The target is human mitochondrial genome maintenance exonuclease 1 (MGME1).

Target sequence: VPQNWFPIFNPERSDKPNASDPSVPLKIPLQRNVIPSVTRVLQQTMTKQQVFLLERWKQRMILELGEDGFKEYTSNVFLQGKRFHEALESILSPQETLKERDENLLKSGYIESVQHILKDVSGVRALESAVQHETLNYIGLLDCVAEYQGKLCVIDWKTSEKPKPFIQSTFDNPLQVVAYMGAMNHDTNYSFQVQCGLIVVAYKDGSPAHPHFMDAELCSQYWTKWLLRLEEYTEKKKNQ

Starting minibinder: SPLEELLKEIEYLLKIVEWLLKEAEELYKKGDPEYALFLARMALDLAEEAARLAEETGNPELIRRAKELIERAKELIEEIERALKK

Structure prediction before any mutation:
């Protein structure tokens, strides 16, 4: 049990649409500050098993591709992920129009992979929007808040070149989602809350993406694990 | 030596597989069978890799342990898949 427990949900907030809510999804800008991001907390609190598997994968890739080849490969993977998120933001935003560069973003296997998911997504409330937990002192940039099959969710989009999961990113995905959720639910820039999460893993070859829905009870269970990781991070920084 | 380092790597991979299977079983019990399946499939992939590495060493104990973990992972995957079809 974490020593500094804080609730993930805010009983003073509704998860129901408000008729006066803006029709344009929220996009709160991310501001640089000294408090840690969700992804930094998770990256710096990986277990010994996660670190070993990551380093082993890096070593094998370097043996196969060389150091320069590995750097090029990782840059390309990062660029593909960035393009995927940009394309999704464009698709889900009612104000954006296609541009020549945006058209090329829409021509990826990852976008094909998520088409069957996107047809179940509606009521987009936030896109690429910053969240801050002022009490627990962490920040994040959530991908999307929208209804999925009638349930309002924090949605996190992931890319995978293969259907086999990669332990570093896959193992922590639920923690990332609930950390964003907990921050948003207590962030004064937002007037509503979200109690469900959705992780969508899209595939480079266009194979149907895998959705992973998390209801409120499951989100609460993962929230406890997130708080432990945040405590671990805080303790490590005190001893530096 | 290169062989000694490989043997240590295989030993640690087998421990990671055991850890992943335990985590997958816990997720399954908590009511998250889809994510449990993710972890169980990761455990299977690593166990199969450990078996291939163990065969390169010729070490019969490591080969046997890796094959045992492969079967445990397959059984867990089948159980979870059956539950997801309900």
């Amino acid at each position: 049990v974490p020593q500094n427990w804080f609730p993930i949900f805010n009983p003073e907030r509704s998860d129901k649409p408000n008729a006066s809510d803006p029709s344009v999804p929220l996009k709160i800008p991310l501001q640089r500050n000294v408090i840690p991001s969700v992804t930094r907390v998770l990256q710096q609190t990986m277990t010994k098993q996660q670190v070993f598997l990551l380093e082993r994968w890096k070593q094998r890739m370097i043996l196969e591709l060389g150091e320069d080849g590995f750097k090029e490969y990782t840059s390309n993977v990062f660029l593909q992920g960035k393009r995927f998120h940009e394309a999704l933001e464009s698709i889900l935003s009612p104000q954006e129009t296609l541009k020549e560069r945006d058209e090329n973003l829409l021509k990826s296997g990852y976008i094909e992979s998520v088409q069957h998911i996107l047809k179940d997504v509606s009521g987009v409330r936030a896109l690429e929007s910053a969240v801050q937990h002022e009490t627990l002192n962490y920040i994040g940039l959530l991908d999307c808040v929208a209804e999925y099959q009638g349930k309002l969710c924090v949605i996190d989009w992931k890319t995978s070149e293969k259907p086999k999961p990669f332990i570093q990113s896959t193992f922590d995905n639920p923690l990332q989602v609930v950390a964003y959720m907990g921050a948003m639910n207590h962030d004064t820039n937002y007037s509503f809350q979200v109690q469900c999460g959705l992780i969508v893993v899209a595939y480079k070859d266009g194979s149907p993406a895998h959705p992973h829905f998390m209801d409120a009870e499951l989100c609460s269970q993962y929230w406890t694990k997130w708080l432990l990781r945040l405590e671990e991070y805080t303790e490590k920084k005190k001893n530096q | 030596s290169p062989l000694e380092e490989l043997l240590k790597e295989i030993e640690y991979l087998l421990k990671i597989v055991e850890w992943l299977l335990k985590e997958a079983e816990e997720l399954y019990k908590k009511g998250d069978p889809e994510y449990a399946l993710f972890l169980a499939r990761m455990a299977l992939d690593l166990a199969e890799e450990a078996a291939r590495l163990a065969e390169e060493t010729g070490n019969p104990e490591l080969i046997r342990r890796a094959k045992e973990l492969i079967e445990r992972a397959k059984e867990l995957i089948e159980e979870i898949e059956r539950a997801l079809k309900k």

All structures and outcomes here are computed predictions, not laboratory measurements.

## Variant 1: positions 23, 35 and 38

Changing binder Glu23 to Tyr, Tyr35 to Leu and Phe38 to Tyr makes predicted affinity fall sharply. In the parent sequence, Glu23 on helix 1 only grazes the target. On helix 2, Tyr35 hydrogen-bonds to the backbone of target Thr170 and lies against Pro174 and His212, while binder Phe38 rests on that same threonine. The variant cannot be placed reliably, so its contacts cannot identify the culprit.

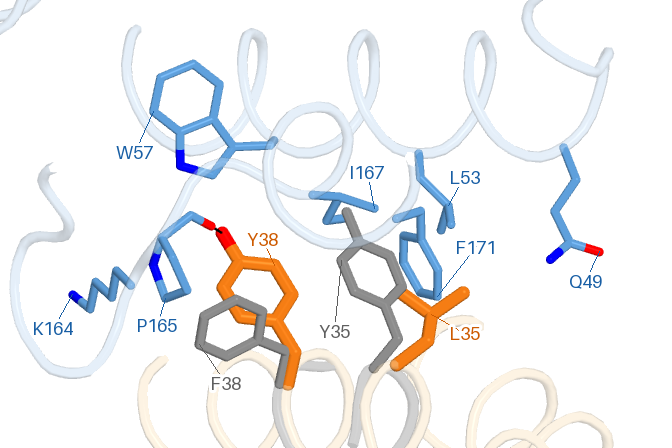
Tyr35 to Leu and Phe38 to Tyr, with the old binder overlaid on the new pose, old side chains gray, new ones orange, and target residues including Ile167 and Phe171 blue. Each close-up shows one of several predicted models, with close polar atoms joined by dashes; the text goes by what most predictions agree on, which may be fewer bonds.

## Variant 2: position 49

With Glu49 to Met on helix 2, the binder is predicted to bind worse. The glutamate forms salt bridges with target Arg56 and Arg60, which neutral methionine cannot do. No dependable pose emerges, but lost charge pairing is the likely explanation.

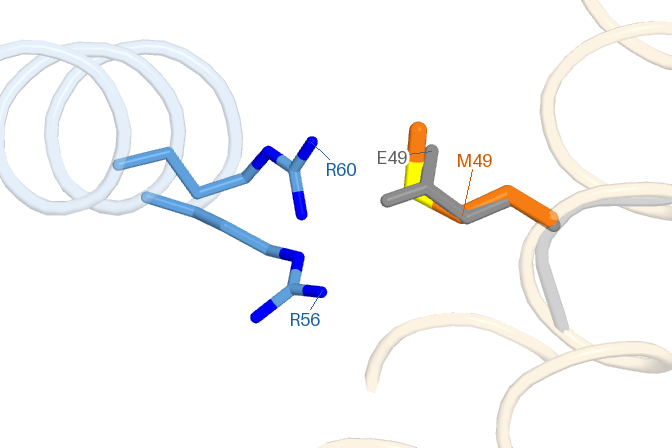
Glu49 to Met, with target Arg56 and Arg60.

## Variant 3: positions 35, 38 and 42

Combining Tyr35 to Leu, Phe38 to Tyr and Met42 to Leu ranks far lower. Besides altering both rings on target Thr170, this replaces a flexible methionine that fits against target Pro165, Ile167 and Thr170. The new arrangement is too uncertain to interpret.

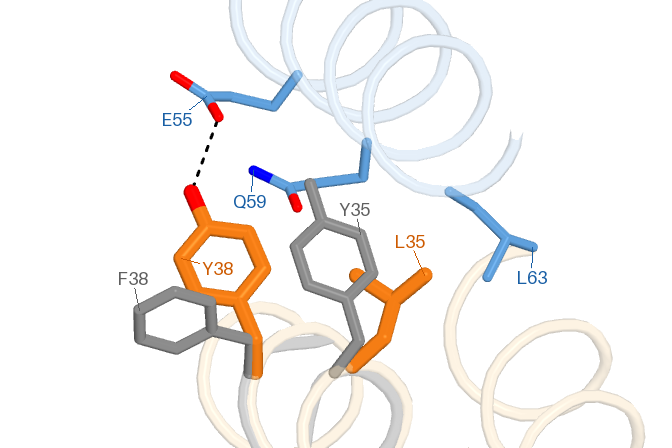
Tyr35 to Leu and Phe38 to Tyr, with the old binder overlaid on the new pose and target Glu55, Gln59 and Leu63 drawn.

## Variant 4: positions 23, 35 and 38

Glu23 to Leu, Tyr35 to Leu and Phe38 to Tyr are together predicted to diminish binding greatly, again without a trustworthy pose. Suspicion falls on the helix 2 pair shared with variants 1 and 3, though its members have not been separated.

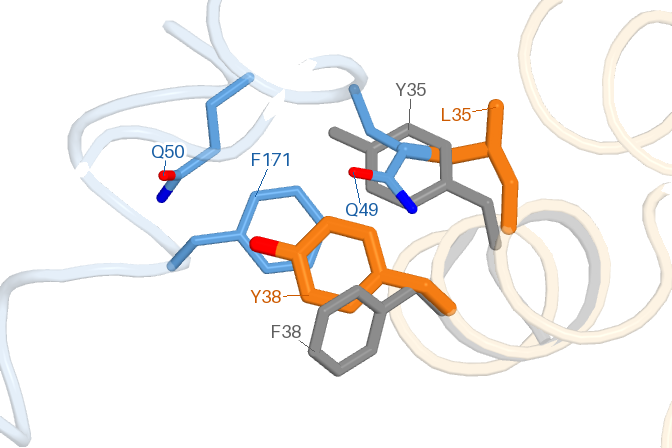
Tyr35 to Leu and Phe38 to Tyr, with the old binder overlaid on the new pose and target Gln49, Gln50 and Phe171 drawn.

## Variant 5: positions 35 and 38

With Tyr35 to Leu and Phe38 to Trp, predicted affinity rises, and this becomes the parent sequence. Leu35 gives up the hydrogen bond and the contact with target His212 but still touches Thr170 and Pro174. The binder's larger Trp38 spans target Thr170 and Pro165, and stacking an indole against proline plausibly helps. Since Leu35 is tolerated here, Tyr38 looks the likelier cause of the earlier drops.

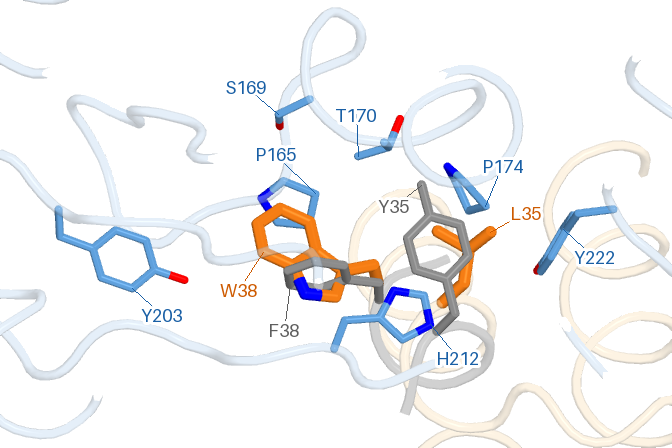
Tyr35 to Leu and Phe38 to Trp, with target Pro165, Thr170, Pro174 and His212.

## Variant 6: positions 19, 23 and 38

The variant carrying Trp19 to Leu, Glu23 to Phe and Trp38 to Tyr is predicted to bind much worse. It removes one indole from target Gln49 and Phe171 and another from Pro165 and Thr170, whereas binder Glu23 has no stable contact to lose. No convincing pose remains. Tyr38 again accompanies a large drop, but losing Trp19 may also matter.

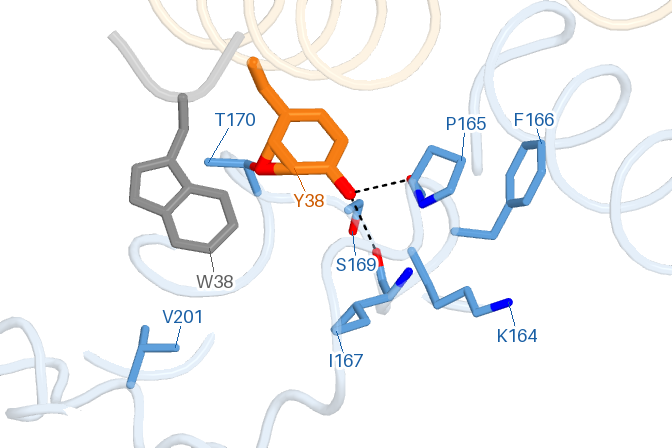
Trp38 to Tyr, with target Pro165, Thr170 and their neighbors.

## Variant 7: positions 30 and 34

Lys30 to Met with Glu34 to Trp is predicted to boost binding greatly, and both are carried forward. Lys30, late in helix 1, sits near the similarly charged target Lys225. Methionine removes that likely repulsion and nestles among target Leu218, Gln221, Tyr222 and Lys225, with a backbone hydrogen bond to Gln221. Early in helix 2, Trp34 covers target His210 as well as the His212 that glutamate touches. Either replacement, or both, could drive the gain.

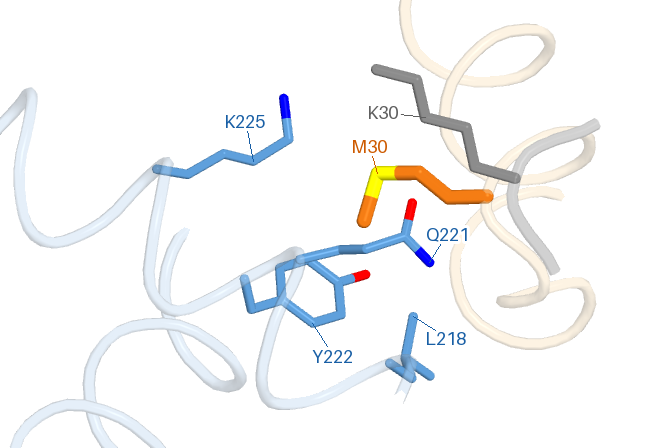
Lys30 to Met, with target Leu218, Gln221, Tyr222 and Lys225.

## Variant 8: position 12

Tyr12 to Val on helix 1 leaves predicted affinity about level and is not kept. Both side chains touch target Phe52, suggesting that this contact needs no aromatic partner.

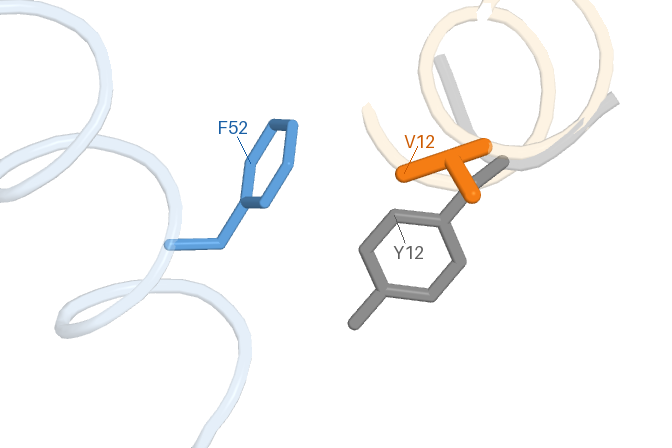
Tyr12 to Val, with target Phe52.

## Variant 9: positions 16, 34 and 49

Together, Ile16 to Ser, Trp34 to Tyr and Glu49 to Asp rank lower. Ser16 on helix 1 retains target Gln49 and Leu53 but loses Phe52. Binder Tyr34 still meets both target histidines, and Asp49 pairs with target Arg56 and Arg60, where this parent's glutamate only brushes Arg56. The smaller ring at 34 may be the cost, but the contacts do not settle it.

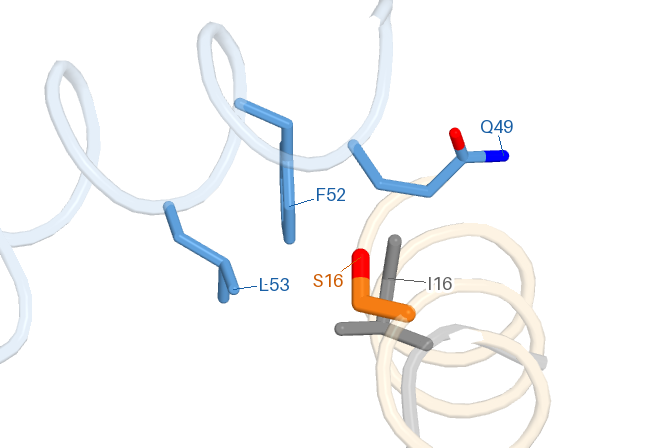
Ile16 to Ser, with target Gln49, Phe52 and Leu53.

## Variant 10: positions 12 and 16

With Tyr12 to Glu and Ile16 to Ser, the binder is predicted to bind better and becomes the parent sequence. Glu12 stays against target Phe52, while Ser16 again keeps only target Gln49 and Leu53. Nearby, binder Glu9 gains a salt bridge to target Arg56, and binder Trp19 reaches target Thr47 and Gln50. Less bulk may let helix 1 settle differently. Serine alone probably does not explain variant 9.

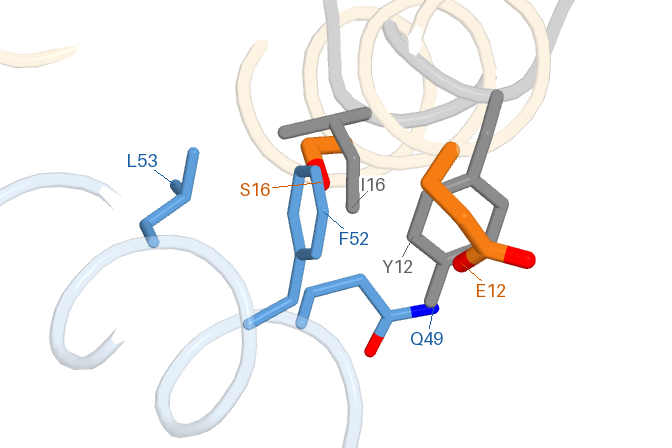
Tyr12 to Glu and Ile16 to Ser, with target Gln49, Phe52 and Leu53.

## Variant 11: position 26

Glu26 to Tyr on helix 1 ranks about the same, so glutamate stays. A salt bridge to target Lys225 gives way to ring packing against that lysine, apparently an even trade.

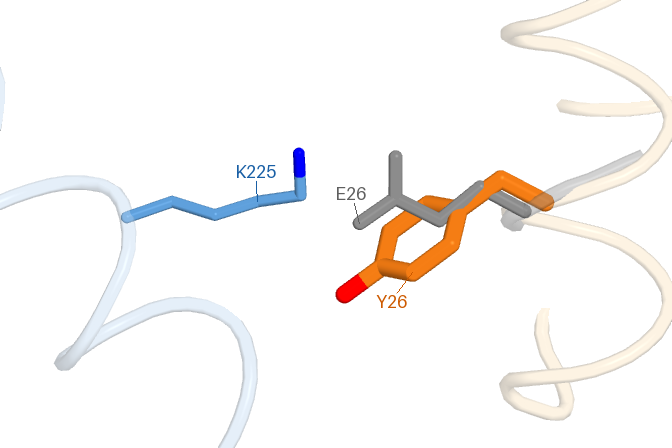
Glu26 to Tyr, with target Lys225.

## Variant 12: position 35

Returning Leu35 to Tyr makes little difference to predicted affinity and is not adopted. Leucine now touches only target Pro174, and tyrosine adds Thr170, His212 and a hydrogen bond to Asn173. However, binder Trp34 loses its hydrogen bond to target His210 and its packing against His212, which may offset the gain.

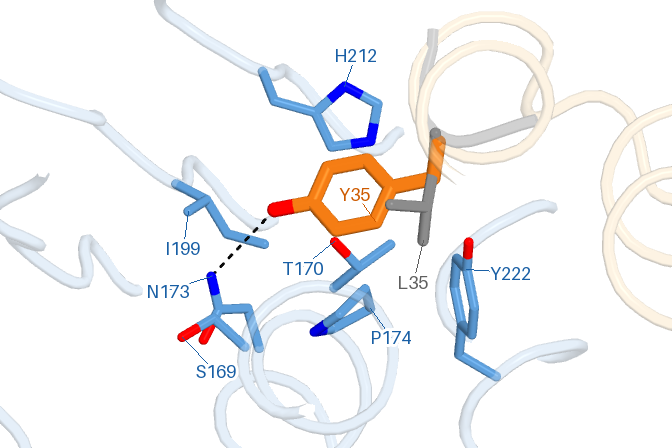
Leu35 to Tyr, with target Thr170, Asn173, Pro174 and His212.

## Variant 13: position 49

Glu49 to Asp leaves predicted binding essentially unchanged, and the parent sequence stands. Glutamate here bridges target Arg56 and Arg60, while the shorter acid holds only Arg56. Set beside variant 2, this suggests that charge matters more than reach.

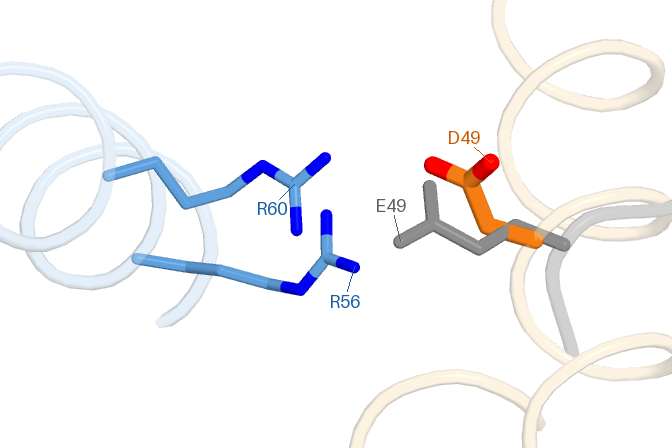
Glu49 to Asp, with target Arg56 and Arg60.

## Variant 14: positions 35, 46 and 49

When Leu35 to Tyr, Leu46 to Phe and Glu49 to Asp come together, predicted affinity rises, and all are kept. On helix 2, Leu46 touches only target Leu53, whereas phenylalanine also reaches Arg56, Trp57 and Ile167. Binder Tyr35 hydrogen-bonds to the backbone of target Thr170, and Asp49 pairs with both target arginines. The replacements at 35 and 49 are each neutral alone, so Phe46 filling a largely hydrophobic patch is the likeliest contributor, although a joint effect remains possible.

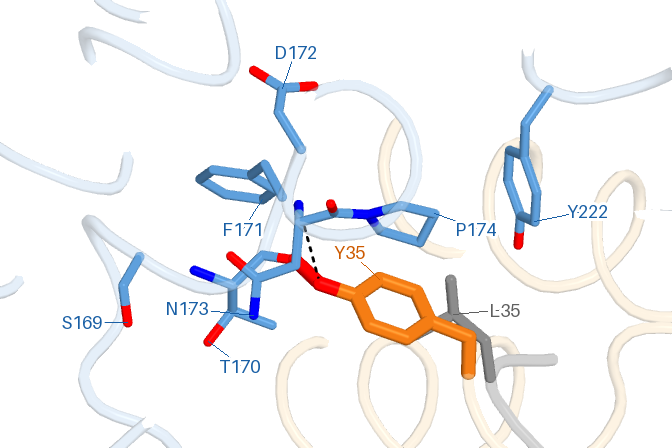
Leu35 to Tyr, with target Thr170, Asn173 and Pro174.

## What the target favors

Variant 14 is the best overall and is predicted to bind far better than the start.

Final sequence: SPLEELLKEIEELLKSVEWLLKEAEELYKMGDPWYALWLARMALDFAEDAARLAEETGNPELIRRAKELIERAKELIEEIERALKK

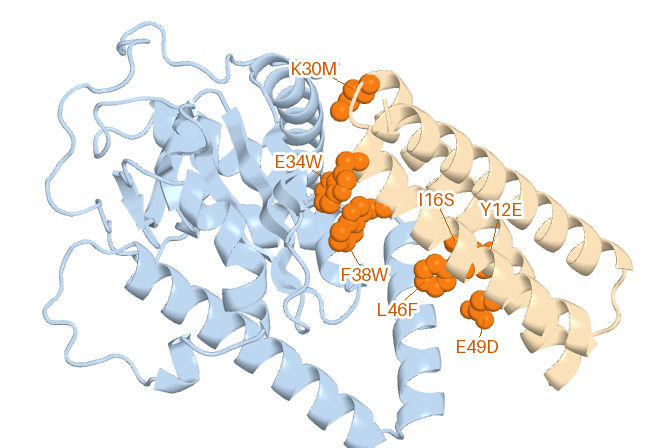
The final complex, with the target pale blue, the binder pale orange and side chains that differ from the start as orange spheres.

The predictions favor substantial nonpolar side chains across the interface. The largest gain pairs binder Met30, against target Gln221, Tyr222 and Lys225, with binder Trp34 over target His210 and His212. Helix 2 also does well with Trp38, which ends up on target Val201, and Phe46 against target Leu53 and Trp57. Binder Trp19 on target Phe171 and loop Asp32, hydrogen-bonded to target His212 and Tyr222, persist from the start, though neither is tested alone.

Acids suit the target's basic residues, particularly Glu or Asp at binder position 49 facing target Arg56 and Arg60. Binder positions 12, 26 and 35 tolerate the alternatives tried singly, and a small Ser16 works alongside Glu12. The predictions argue against removing the charge at 49 and, less directly because these never change in isolation, against tyrosine at 38 or a lysine at 30 beside target Lys225.